Designing a minibinder against a GIY-YIG domain protein

The binder covers a surface made mostly of strands, with an adjoining loop and part of a helix, on a GIY-YIG domain-containing protein from Alphaproteobacteria. This surface offers aliphatic and aromatic side chains alongside backbone groups available for hydrogen bonding.

Target sequence: MAFPSPQRSPLASILAGLPPPPAPLGHVWGDDGAGYRYRFAVYDIHACPSAPNAVYIFAALQGLTYVPLYVGRAEALSRRLSDHERRDEAIRRGARYLLVHVPGVSDPVGYAEAERRLIRHYAPTLNEQHNPLAALLAR

Starting minibinder, 85 residues: NPRLREDPNDPGDLLTIALRQPDPDAWLRGLSLEELEELRRRVRRAIRQLRARRLSEEERRYYRAGLRFYRRIEREIARRRREQQ

This is the structural model for those sequences.
Amino acid sequence: MAFPSPQRSPLASILAGLPPPPAPLGHVWGDDGAGYRYRFAVYDIHACPSAPNAVYIFAALQGLTYVPLYVGRAEALSRRLSDHERRDEAIRRGARYLLVHVPGVSDPVGYAEAERRLIRHYAPTLNEQHNPLAALLAR
Amino acid sequence: NPRLREDPNDPGDLLTIALRQPDPDAWLRGLSLEELEELRRRVRRAIRQLRARRLSEEERRYYRAGLRFYRRIEREIARRRREQQ
Repeated sequence: MAFPSPQRSPLASILAGLPPPPAPLGHVWGDDGAGYRYRFAVYDIHACPSAPNAVYIFAALQGLTYVPLYVGRAEALSRRLSDHERRDEAIRRGARYLLVHVPGVSDPVGYAEAERRLIRHYAPTLNEQHNPLAALLAR
Repeated sequence: NPRLREDPNDPGDLLTIALRQPDPDAWLRGLSLEELEELRRRVRRAIRQLRARRLSEEERRYYRAGLRFYRRIEREIARRRREQQ
């Protein structure tokens, strides 16, 4: 299916005794400086959405634009997010949003390549602080 | 530094972000006048799209919150223009 399934009503989740699944707050586009654009779903920073093979960004909202503070990837996003040191540090630096992109099977750029390109293009502070040699070699 | 921004043709996304701000007045005060005017345009577009369709009870509450937020934006723009005289 090309689109996500319709979300379950918050009332239906409460009646079933389940927490409601996280819902995106909206969508944004990111460029990678190499001619490809990524559509990201925007979540609250504390959400733990499920996604396979995702590239994700912890971001602050500054004015009406998002400043990426950390870019990562995960085979199982909700598992990666359950205890994430970089998220805690990003929150301390002002991140309030989680941006998530899941490449489709026909997309020319997979999630690992997307991560590399986005790190190179946006130079997020927390990626450079923790892996400056890899950032240099990616040039 | 490059930044990510919402698609200006994807209405409604920014309204949801705005409605979830923990301190909406502080957030609006942090915007430039140009940003406030862009936010007003985007919120107005989202409200128009909601008005054009049939709404559930929950969606109607969202729409009314959007109208209240639109008035907040207009008050802040008016305040800013008075202070810049």

All structures and effects here come from computer prediction, and nothing is measured in a lab. Each candidate adds substitutions to the baseline, the best design so far, and is compared with it. Substitutions always belong to the binder.

What does I17Y+R20F do to the starting design?

Prediction: The pair is predicted to be very harmful. In the binder's first helix, I17 rests against target L25 and Y97, and R20 against target L25. Two aromatic rings may crowd this patch, but the candidate cannot be placed reliably enough to tell.

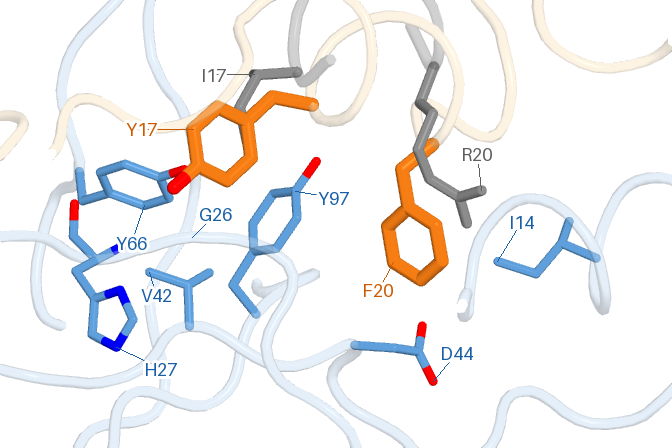
I17Y+R20F near target G26, V42 and Y97, with old side chains gray, new ones orange and target residues blue. Throughout, dashed lines are the polar contacts of just the one model drawn; the text follows the consensus of the predictions, so the two can differ.

How does D13K+W27S fare?

Prediction: It is predicted to be severely harmful, leaving no dependable binding position. Binder D13 hydrogen-bonds to the backbone of target H27, while binder W27, in the second helix, covers target L61 and L64. Reversing the charge or removing the large nonpolar ring could each be responsible.

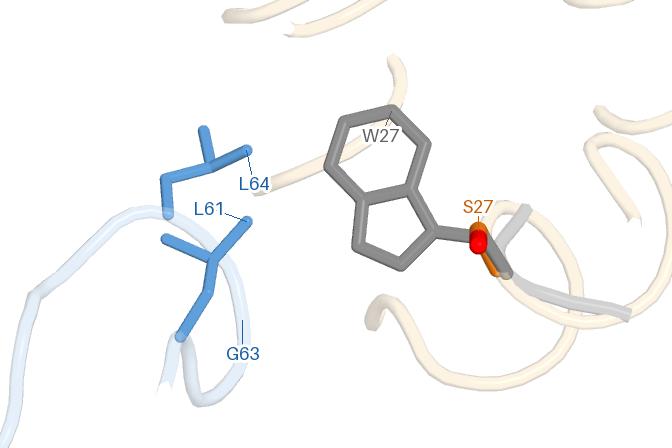
W27S, overlaid on the baseline pose, beside target L61, G63 and L64.

What follows from D10E+Y62F?

Prediction: This candidate is predicted to be helpful and becomes the baseline. Binder loop residue D10 grazes target H27 and R39, and the longer glutamate grazes only R39. Position 62, in the binder's fourth helix, has no persistent target contact either way. The contacts do not explain the gain.

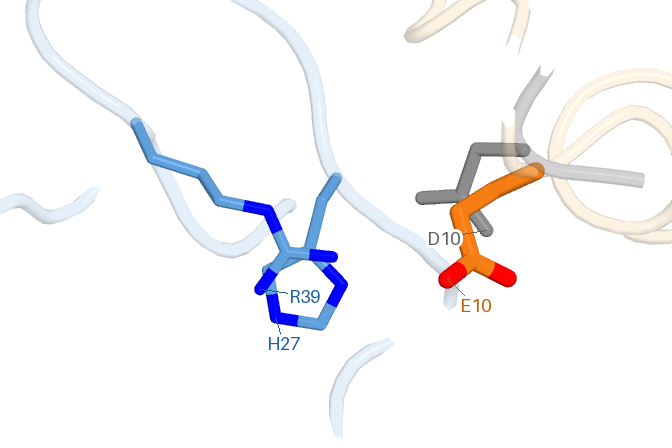
D10E near target H27 and R39.

What is the effect of Q21H+L39H?

Prediction: A strongly harmful effect is predicted. Binder loop residue Q21 hydrogen-bonds to target Y97, and L39, in the binder's third helix, meets target L64. Histidine may reproduce neither glutamine's reach nor leucine's greasy surface, though no trustworthy complex emerges to show this.

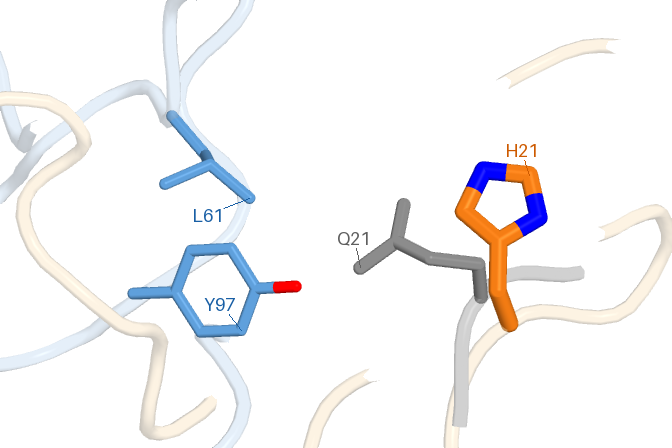
Q21H, overlaid on the baseline pose, with target L61 and Y97.

What happens with D7Q+E10Q?

Prediction: Neutralizing both loop acids is predicted to be harmful. Binder D7 lies against target W29 and forms a salt bridge with target R39. Its replacement only brushes target W29 and R37, and binder Q10 makes no lasting contact. The lost charge pairing is a plausible cause.

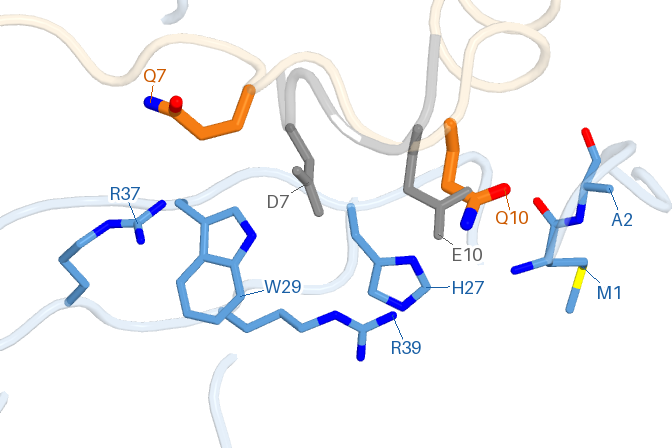
D7Q+E10Q near target W29, R37 and R39.

How does R3Y+D13Q compare with the baseline?

Prediction: The combination is predicted to be harmful. Binder loop residue R3 hydrogen-bonds to target Q62 and T65 and touches V67, whereas tyrosine merely leans on T65. Binder Q13 keeps the bond to the target H27 backbone, so position 3 looks more suspect.

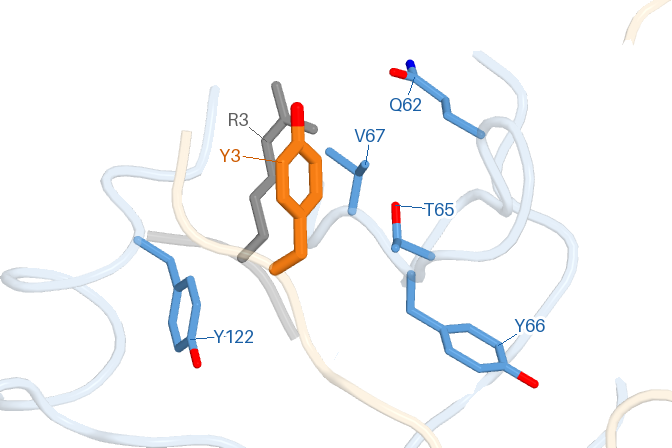
R3Y beside target Q62, T65 and V67.

What comes of E10M+D13W?

Prediction: These substitutions are predicted to be very harmful, and the binder's placement becomes uncertain. Binder E10 has little contact to lose, while D13 sits against target G26 and the H27 backbone, where tryptophan may fit poorly. Removing two negative charges could also matter.

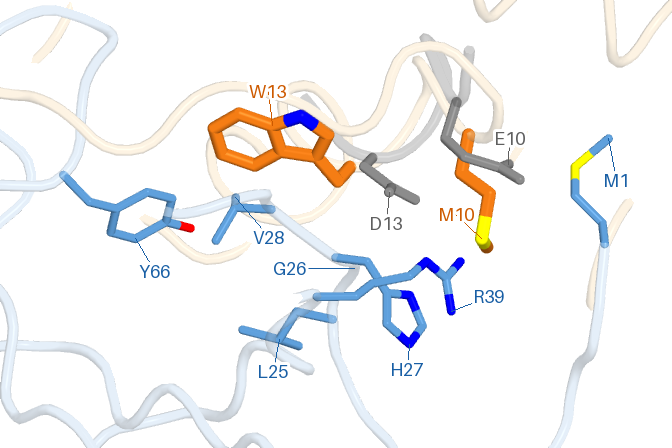
E10M+D13W near target G26, H27 and R39.

What does P2F+L4Y do?

Prediction: It is predicted to be highly harmful. Binder loop residue L4 nestles among target V28, F40, P68, L99 and Y122 and pairs its backbone with target Y66. In the shifted candidate pose, binder F2 takes over that pairing and much of the pocket, leaving proline's site at target H121 and Y122. Binder Y4 touches only target V28 and Y66, and binder R3 loses its bond to target Q62. The loop seems to slip out of register.

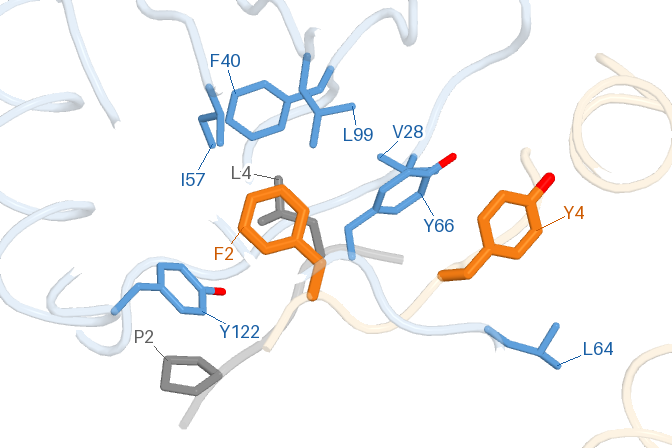
P2F+L4Y near target F40, Y66 and Y122, with the old binder overlaid on the new pose.

How does L4A+D13Y turn out?

Prediction: The result is predicted to be harmful. Binder A4 touches only target Y66, giving up leucine's pocket contacts, and the pose moves. Binder Y13 trades the target H27 backbone bond for one to Y66 and spreads over target L25, V28 and V42, apparently without making up the loss.

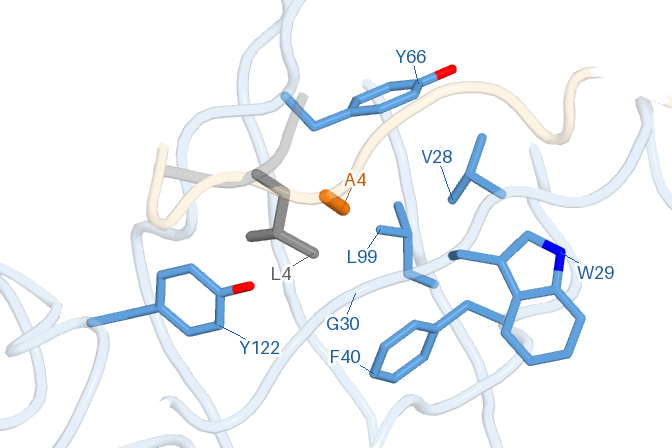
L4A among target V28, F40, Y66 and L99.

What about R5S+I17V?

Prediction: This pair is predicted to be severely harmful. Binder S5 keeps arginine's backbone bond to target W29, but the shorter binder V17 loses target L25 while retaining Y97. Binder L4 also loses target W29, G30 and F40, suggesting that the loosening extends to the pocket.

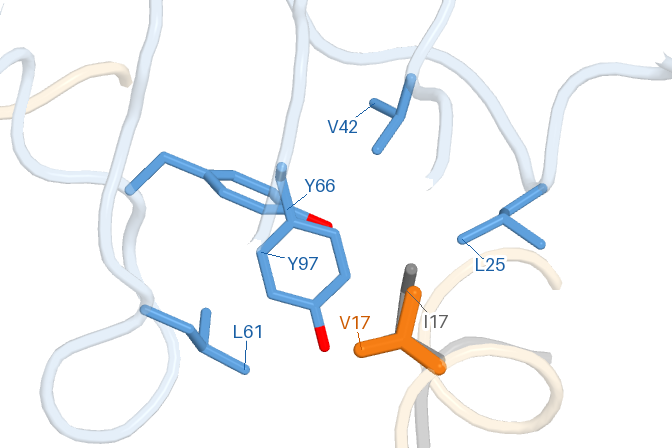
I17V beside target L25 and Y97.

What is the effect of R3S+D13Q?

Prediction: It is predicted to be harmless, about level with the baseline, which stays. Binder S3 gives up arginine's bonds to target Q62 and T65, binder Q13 still holds the target H27 backbone, and binder R20 gains a salt bridge to target D44. This candidate differs from R3Y+D13Q only at position 3, so that earlier setback probably reflects tyrosine's presence more than arginine's absence.

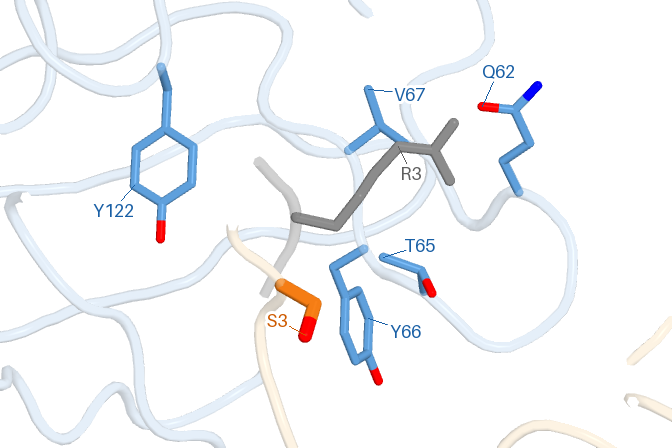
R3S near target Q62, T65 and Y122.

How does R5V+R20M fare?

Prediction: A harmful outcome is predicted. Binder V5 preserves the backbone bond to target W29, and binder M20 reaches target I14, D44 and Y97 as well as arginine's partner L25. These added contacts do not account for the decline.

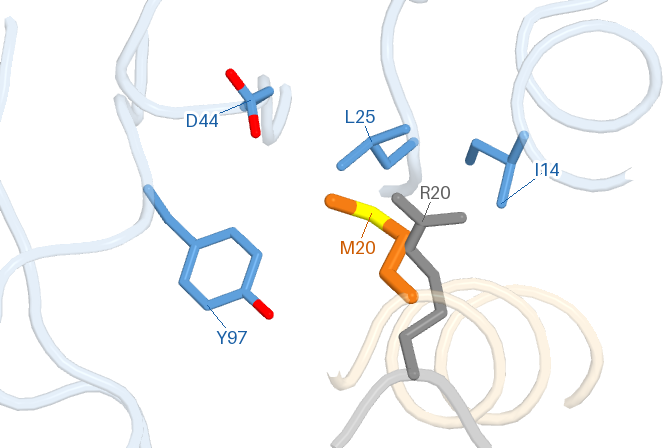
R20M among target I14, L25, D44 and Y97.

What happens with L31M+L39M?

Prediction: Together they are predicted to be harmful. Both binder leucines touch target L64. Binder M39 still does, but loop residue M31 keeps only target G63, and binder W27 also loses L64. Branched leucine may hold this nonpolar cluster together better than flexible methionine.

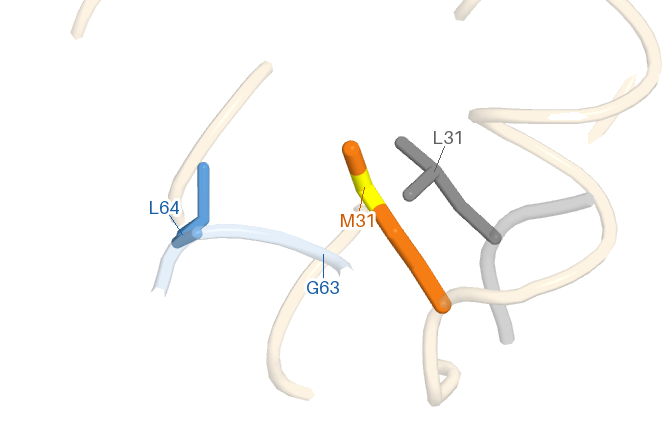
L31M beside target G63 and L64.

What follows from E10D+R54P?

Prediction: The candidate is predicted to be harmful. Restored binder D10 skims target H27 as well as R39, and binder loop position 54 has no stable target contact before or after. The contacts offer no clear cause, and either the reversion or proline's backbone constraint could contribute.

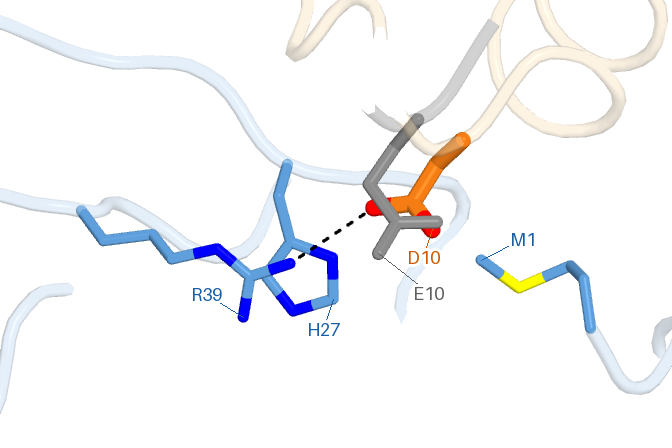
E10D near target H27 and R39.

How does P2V+I17F compare?

Prediction: It is predicted to be very harmful, with no credible docked arrangement. Binder P2 normally rests on target H121 and Y122, and binder I17 on target L25 and Y97. A ring at position 17 may again be too bulky, though losing proline's rigidity could matter too.

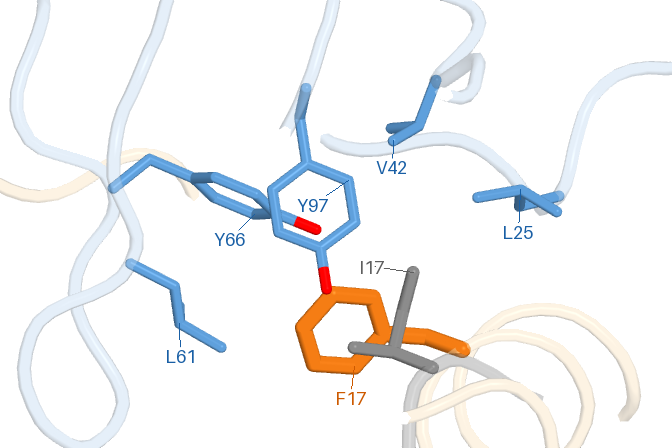
I17F near target L25, V42 and Y97.

What does E6H+I73V do?

Prediction: This pair is predicted to be very helpful and becomes the baseline. Binder loop residue E6 hardly reaches target H27 and V28. Histidine lies against target V28 and Y66 and hydrogen-bonds to both Y66 and the H27 backbone, while binder L4 gains target I57. Position 73, in the binder's fourth helix, makes no sustained target contact with either side chain. Histidine's compact polar ring is therefore the likelier contributor, although it is not tested alone.

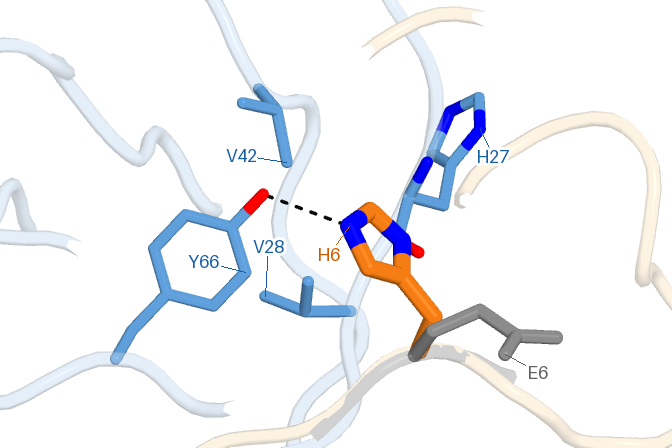
E6H beside target H27, V28 and Y66.

The best design overall carries E6H+D10E+Y62F+I73V and is predicted to be far better than the start, with a confidently modelled interface.

Final sequence: NPRLRHDPNEPGDLLTIALRQPDPDAWLRGLSLEELEELRRRVRRAIRQLRARRLSEEERRFYRAGLRFYRRVEREIARRRREQQ

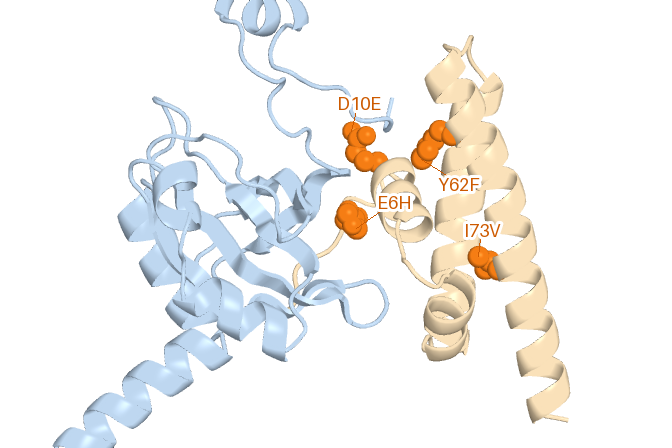
The final complex, with the target pale blue, the binder pale orange and the substituted side chains as orange spheres.

The predictions favor a binder whose opening loop pairs its backbone with target W29 and Y66, seats leucine at position 4 in the nonpolar pocket, and offers a ring that both packs and hydrogen-bonds at position 6. Acids at binder positions 7 and 10 appear to suit the region near target R39. Position 13 seems to need a modest polar side chain that bonds to the target H27 backbone. Binder I17 and Q21 supply nonpolar packing and a hydrogen bond at target Y97, while binder W27, L31 and L39 surround target L64.

Because the substitutions come in pairs, most single-position lessons are inferences. With that caution, the predictions favor avoiding aromatics at binder positions 2 to 4, 13 and 17, smaller side chains at 4 and 17, and polar or more flexible replacements in the nonpolar cluster around target L64.